Substitutions in a nanobody designed against a PIN domain protein

The target was a PIN domain-containing protein from Actinomycetota: MSVPRVVLDSGVVDLAETDQEFRWVVRDLVEGGWEAVIPTVVLAEAVTGRPTDAPVNRAVKRLGTKDTDQAMARRAGQLRSGAERAKTRRVPSGIDAIVAAHAADAGAGVVFTTDPVDLRRLLADFPQIAVERP

The starting nanobody, numbered sequentially rather than by an antibody scheme, was: EVQLVESGGGLVQTGDSLRLSCAASGSISSKSRMAWFRQAPGKQRELVARVTFLLVTTYADFAKVRFTISRDTAKQTVYLQMSSLRPEDTAVYYCAVEGPKRTYWGQGTQVTVSS

A model of the two together, with the target as the first chain:
Amino acid sequence: MSVPRVVLDSGVVDLAETDQEFRWVVRDLVEGGWEAVIPTVVLAEAVTGRPTDAPVNRAVKRLGTKDTDQAMARRAGQLRSGAERAKTRRVPSGIDAIVAAHAADAGAGVVFTTDPVDLRRLLADFPQIAVERP
Amino acid sequence: EVQLVESGGGLVQTGDSLRLSCAASGSISSKSRMAWFRQAPGKQRELVARVTFLLVTTYADFAKVRFTISRDTAKQTVYLQMSSLRPEDTAVYYCAVEGPKRTYWGQGTQVTVSS
């Protein structure tokens, strides 16, 4: 059986190390039995190549990353197509769709993001998955 | 200031069930967790159960089978359903709201389980 997931979008990875309340929240959920997930693809947006990457690197070291296999990538595409049909002026990004797919794979959990609008539309059919700001 | 009001305690017999409630008034962080602790005479206060804002639960070993914590976020209220009560469960039960900076405590409600 899958455990619920705490999935981190690109905009919150560094905050898992630098924001005291958010670090506390993520740790608390993991201690409660949830799996923390940083999808590997979010590093394409979170890493800049500068010294300010240090908190991202620390979060990755502490929490790890999770790759996306073909089945999950196809699921991300299905979620993205569903969000488009639900009438939106902006199509959610492929990376957001992959983030949503990692959460949907568990069926329950939370996605943390600085911009919840697109992820809420991607996860509209998953009421057991919350989308929250950090 | 945050105030916590417990209710539902009382005197019951071994094997009975009891439901505790605790409502928080005032402004609490939306990401606070809520918990029940208990303290029997001559003992230290101990965690019974805890629930996060996303409804993730943690139980002490003695509570895992017989007790259920739940939460109503809209009402800022936490519940503890206690079943198959035993005399060893006799204690003052305290509600807590736990945040990153501080923990708020209720006044406690007495639960007494007779044989």

All structures and effects on binding described here were estimated by computation, and none has been tested by experiment.

The first design carried Gly99Phe in the nanobody's CDR3 loop and was a poorer predicted binder than the starting sequence. Gly99 had only grazed the target's Trp24, and the phenylalanine found no lasting contact with the target. In this loop sequence, the ring may have cost the backbone some freedom while offering nothing in return.

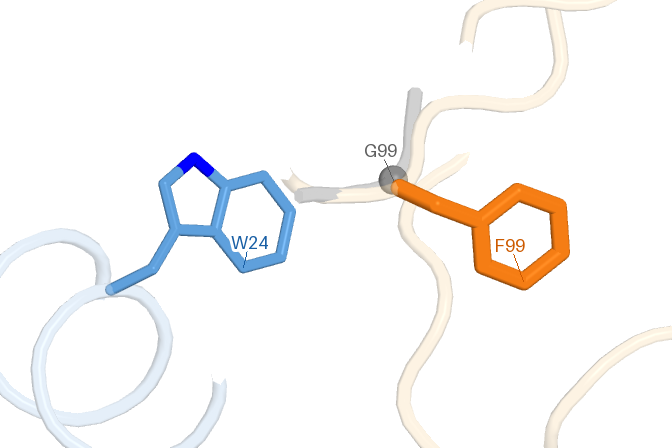
Gly99Phe, with the old residue in gray, the new side chain in orange and the target's Trp24 in blue. These views use one predicted model apiece and draw its polar contacts as dashes; some don't hold up in repeat predictions, and the text doesn't count them.

Arg33Phe, in CDR1, gave a much poorer predicted binder than the start. Arg33 had rested against the target's Trp24 and formed a salt bridge with Asp28, one helical turn away. Phenylalanine offers a flat nonpolar surface but no charge to pair with an aspartate. The variant could not be placed reliably on the target, so the loss of that pairing is a plausible cause rather than an established one.

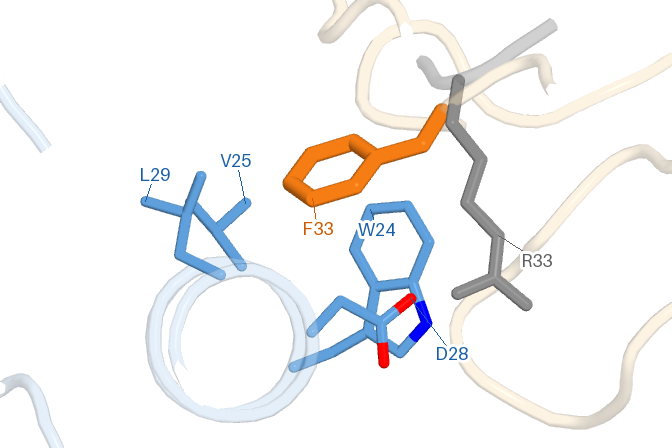
Arg33Phe, shown with the target's Trp24, Val25, Asp28 and Leu29.

The next design, Arg33Tyr, was also a much poorer predicted binder, leaving the starting nanobody as the best design so far. Its position on the target was again uncertain. Tyrosine can donate a hydrogen bond, but a neutral hydroxyl on a rigid ring was apparently no replacement for the flexible, charged arginine that had reached the target's Asp28.

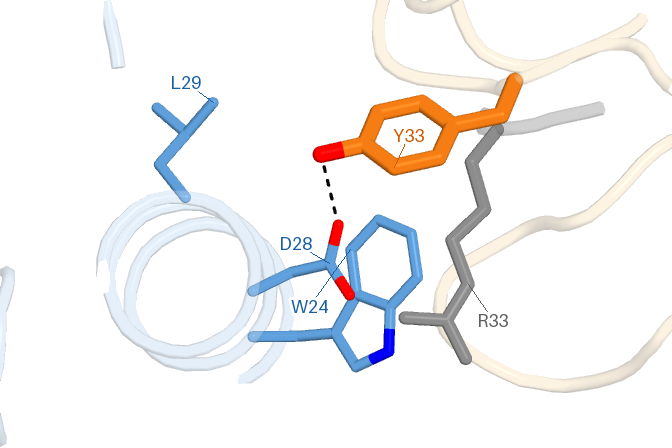
Arg33Tyr, shown with the target's Trp24, Asp28 and Leu29.

Lys101Phe, in CDR3, produced a better predicted binder. The lysine had made no consistent contact with the target, whereas the phenylalanine lay against the target's Gln20. An aromatic ring can cover the methylene groups and flat amide of a glutamine, and this added contact may explain the gain. The substitution was carried forward.

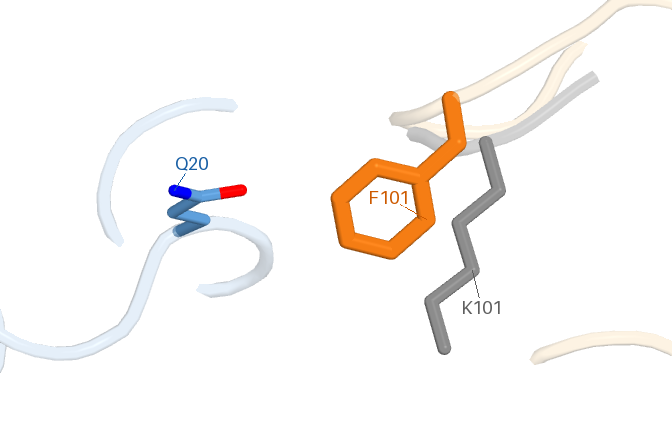
Lys101Phe, shown with the target's Gln20.

Adding Pro100Trp gave a better predicted binder again. Pro100 had contacted the target's Glu21 and Trp24, and the tryptophan kept both partners while extending to Gln20. These residues lie close together on a helix, and the broad indole ring probably covered them more fully than proline could. The nanobody's Phe101 lost its own contact with Gln20 in the process, but it stayed in the sequence, so the best design so far contained both Trp100 and Phe101.

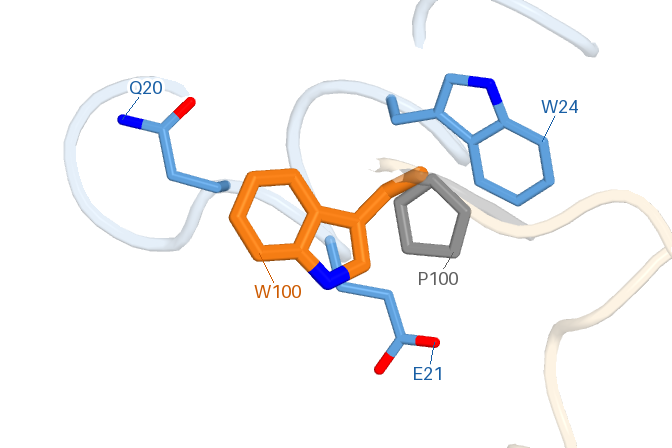
Pro100Trp, shown with the target's Gln20, Glu21 and Trp24.

Trp100Asn, made in that design, resulted in a much poorer predicted binder. Where tryptophan had spanned the target's Gln20, Glu21 and Trp24, the asparagine variant yielded no dependable model of the complex. A small polar amide lacks the nonpolar ring surface that both proline and tryptophan had supplied, which suggests that such a surface mattered here. Trp100 was retained.

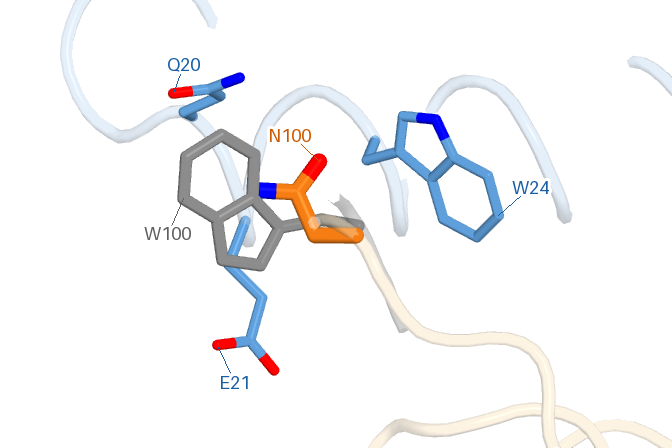
Trp100Asn, shown with the target's Gln20, Glu21 and Trp24.

With Ser29Thr in CDR1, the nanobody was a much poorer predicted binder than the best design so far. Threonine preserved the serine's hydrogen bond to the target's Glu21 and also pressed against that residue. Nearby, the nanobody's Lys31, which by this stage touched Glu21 too, lost that contact and gained one with the target's Pro134. The extra methyl group may have disturbed the loop, but these modest shifts do not explain so large a decline.

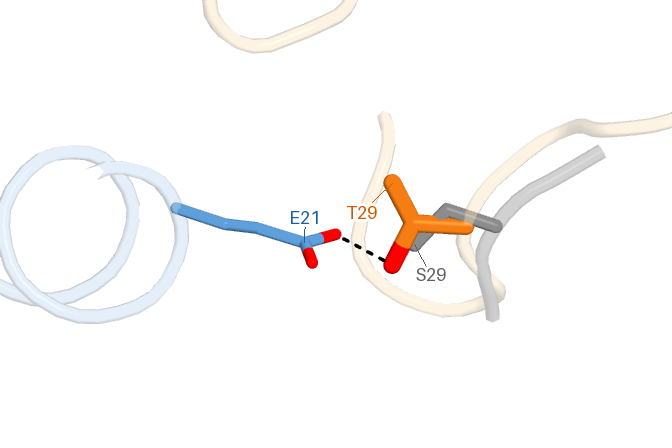
Ser29Thr, shown with the target's Glu21.

Lys31His, in the same loop, also made a much poorer predicted binder. Lys31 had lain against the target's Glu21 and Val25 and formed a hydrogen bond to the backbone of Arg133. Histidine kept the hydrogen bond and the Val25 contact but exchanged Glu21 for the target's Pro134. The hydrogen bond alone was evidently not enough, and the length and positive charge of lysine may have suited the acidic Glu21 better than a short, mostly neutral ring.

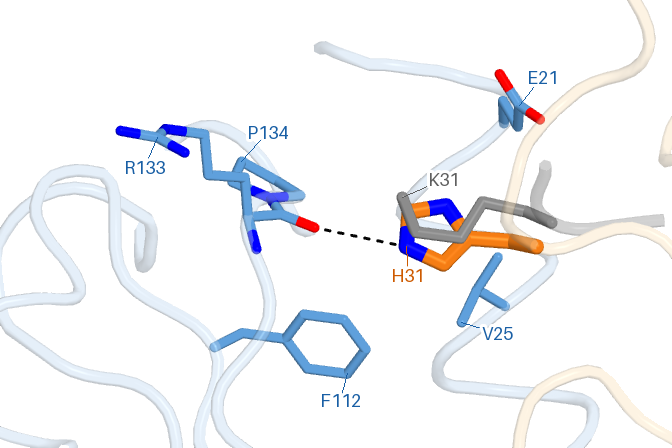
Lys31His, shown with the target's Glu21, Val25, Phe112, Arg133 and Pro134.

The design bearing Lys31Leu was a much poorer predicted binder as well. Its arrangement on the target was too uncertain for contacts to be assigned. Leucine could in principle supply a nonpolar surface for the target's Val25, but it is shorter than lysine, and its side chain has neither a charge nor a hydrogen bond donor.

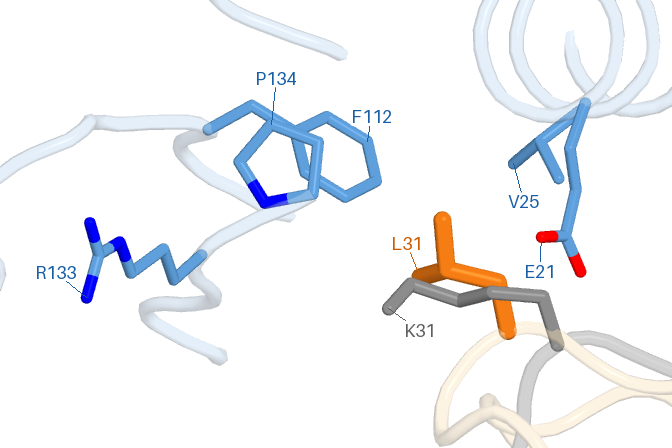
Lys31Leu, shown with the target's Glu21, Val25, Phe112, Arg133 and Pro134.

Arg33Asp gave a much poorer predicted binder than the best design so far, with no well-defined binding orientation. The substitution put a negative charge where arginine had paired with the target's Asp28, and it removed the long side chain that had rested on Trp24. An attraction had probably become a repulsion. As with the aromatic replacements, the result pointed to the importance of the salt bridge.

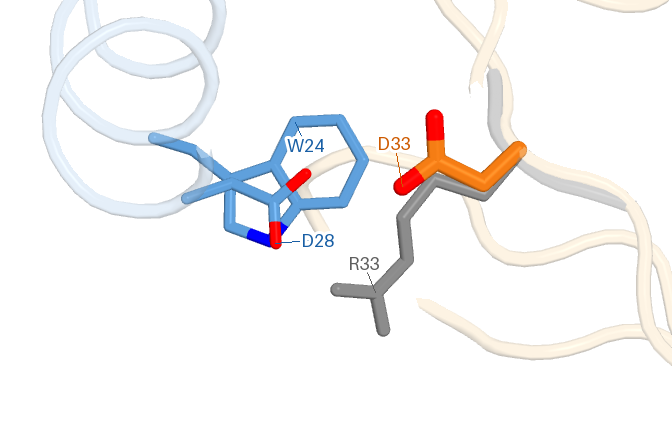
Arg33Asp, overlaid on the earlier design's pose, with the target's Trp24 and Asp28.

In CDR3, Glu98Trp led to a much poorer predicted binder. Glu98 had made only glancing contact with the target's Trp24, and the variant could not be positioned with confidence, so the contacts offer little explanation. One possibility is that the bulky indole altered the shape of the loop that presented the nanobody's Trp100.

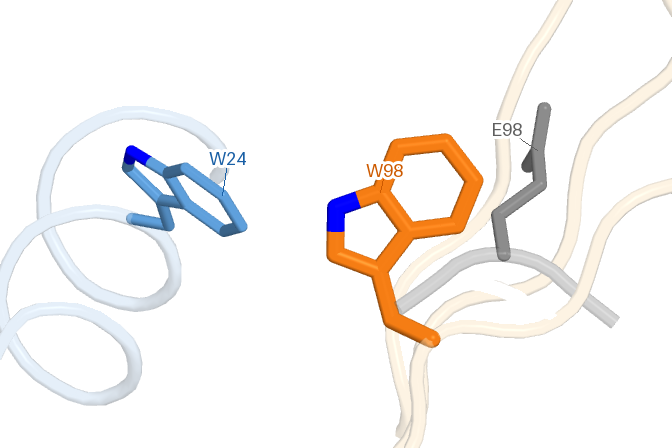
Glu98Trp, shown with the target's Trp24.

The Ser29Pro design was a poorer predicted binder than the best design so far. Proline has neither a hydroxyl nor a backbone amide hydrogen, and the hydrogen bond from Ser29 to the target's Glu21 disappeared with no stable contact in its place. The nanobody's Lys31 also lost touch with Glu21, as it had with Ser29Thr. This shared effect suggests that serine helped to hold CDR1 in a suitable shape.

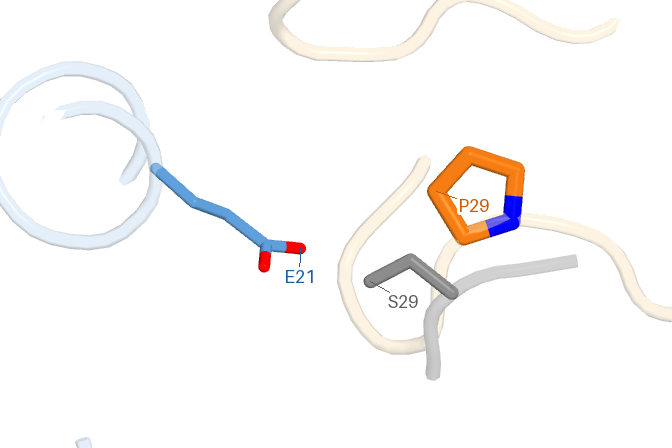
Ser29Pro, shown with the target's Glu21.

Leu54Phe, in CDR2, yielded a much poorer predicted binder. Leu54 had nestled among the target's Leu29, Trp34 and Val110, a hydrophobic patch formed by a helix, a loop and a strand. No trustworthy complex emerged for the variant. Since phenylalanine is also hydrophobic, the likely difficulty was shape, with a larger, flat ring unable to fit where the branched leucine had sat.

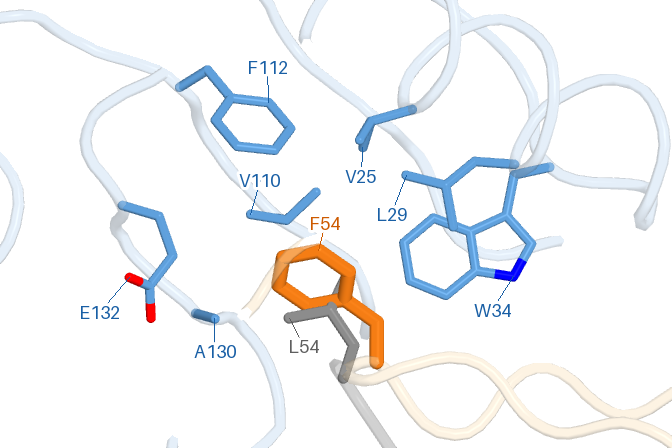
Leu54Phe, shown with the target's Val25, Leu29, Trp34, Val110, Phe112, Ala130 and Glu132.

Lys31Gly made the nanobody a much poorer predicted binder and left its placement unresolved. Glycine removed the side chain that had lain along the target's Glu21 and Val25, and it may also have loosened CDR1. Together with the histidine and leucine designs, this suggested that the position benefited from lysine's combination of a long hydrocarbon stem and a charged tip.

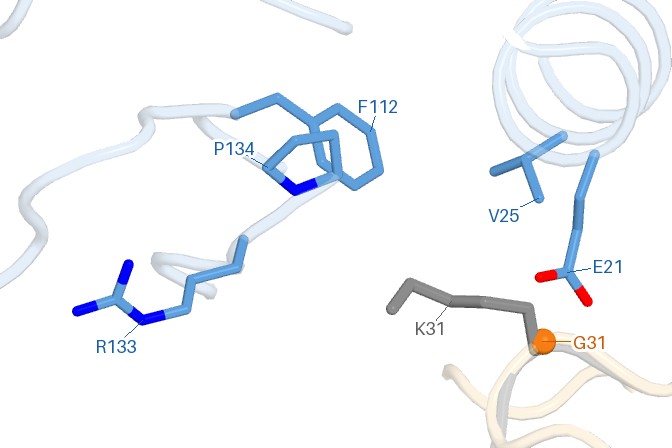
Lys31Gly, overlaid on the earlier design's pose, with the target's Glu21, Val25, Phe112, Arg133 and Pro134.

Glu98Asp produced a much poorer predicted binder, so the best design so far still carried only Pro100Trp and Lys101Phe. Aspartate brushed the target's Trp24 just as glutamate had, while elsewhere the nanobody's Phe53 lost contact with the target's Phe112. These contacts do not readily account for the size of the effect. Because the charge was unchanged, glutamate's length may have mattered to the structure of the loop.

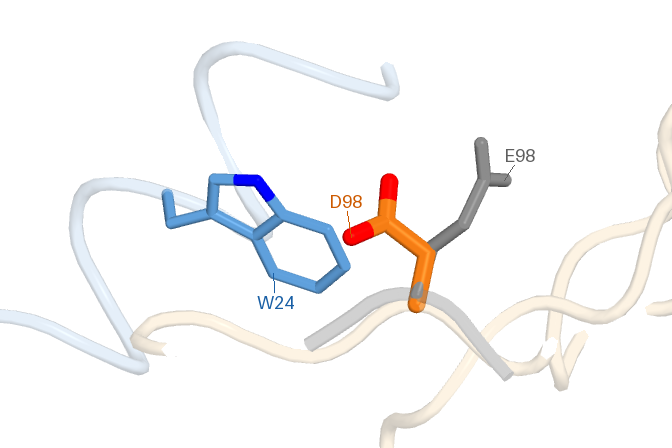
Glu98Asp, shown with the target's Trp24.

Gly99Phe, now made alongside Trp100 and Phe101, gave a better predicted binder and was kept. Whereas glycine had only skimmed the target's Trp24, phenylalanine settled against both Glu21 and Trp24. In CDR2, Thr52 gained contact with the target's Leu29, and Val56 with its Gly32. Meanwhile, the target's Glu21 lost its hydrogen bond to the nanobody's Ser29 and its contact with Lys31, and the nanobody's Phe53 parted from the target's Phe112. The same substitution had given a poorer predicted binder in the starting sequence. The altered neighbors presumably allowed the ring to reach the helix, although the designs did not show whether Trp100, Phe101 or both were responsible.

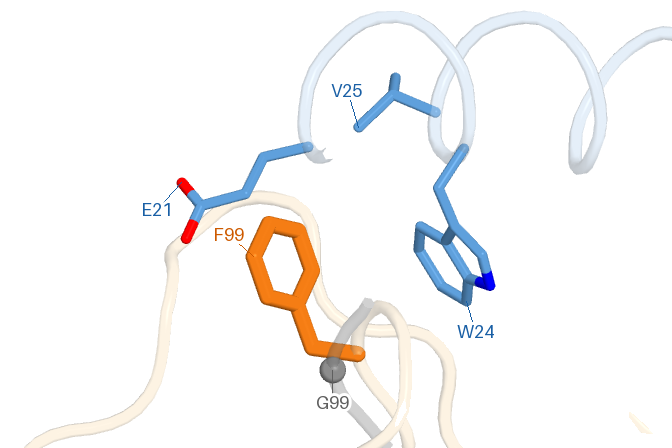
Gly99Phe, shown with the target's Glu21, Trp24 and Val25.

The best design overall combined Gly99Phe, Pro100Trp and Lys101Phe. It was a much better predicted binder than the starting nanobody, and its interface was modeled with confidence. Its sequence was: EVQLVESGGGLVQTGDSLRLSCAASGSISSKSRMAWFRQAPGKQRELVARVTFLLVTTYADFAKVRFTISRDTAKQTVYLQMSSLRPEDTAVYYCAVEFWFRTYWGQGTQVTVSS

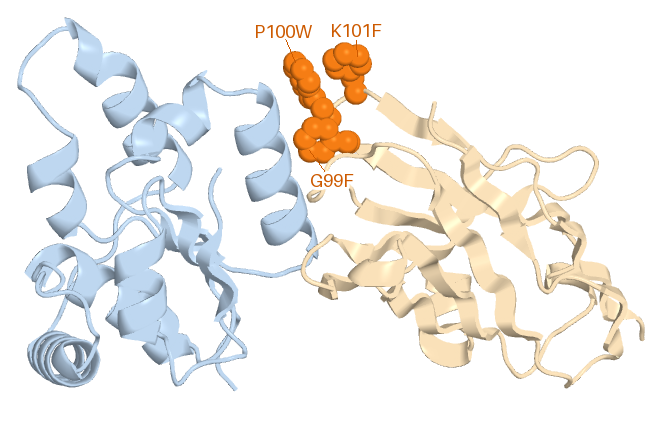
The whole final complex, with the target in pale blue, the nanobody in pale orange and the side chains that differ from the start as orange spheres.

Against this target, the predictions favored aromatic side chains at nanobody positions 99 and 100, together covering the helical surface formed by the target's Gln20, Glu21 and Trp24. Phe99 helped only once Trp100 and Phe101 were present, although Phe101 itself ended without a steady target contact. In CDR1, they favored long, positively charged residues, with Lys31 meeting the target's Val25 and Arg133 backbone, and Arg33 meeting its Trp24 and Asp28. In CDR2, they preferred leucine to phenylalanine at position 54, against the target's Leu29, Trp34 and Val110. The remaining contacts came from nanobody residues that were never varied: Thr52 against the target's Asp28 and Leu29, Phe53 against its Val25 and Glu132, and Val56 against its Gly32 and Trp34.

The predictions disfavored removing the positive charge at nanobody position 31 or 33, placing a small polar residue at 100, and replacing Ser29 or Glu98, even with close chemical relatives. Added aromatic bulk improved predicted binding only at positions 99 to 101, and weakened it at 33, 54 and 98.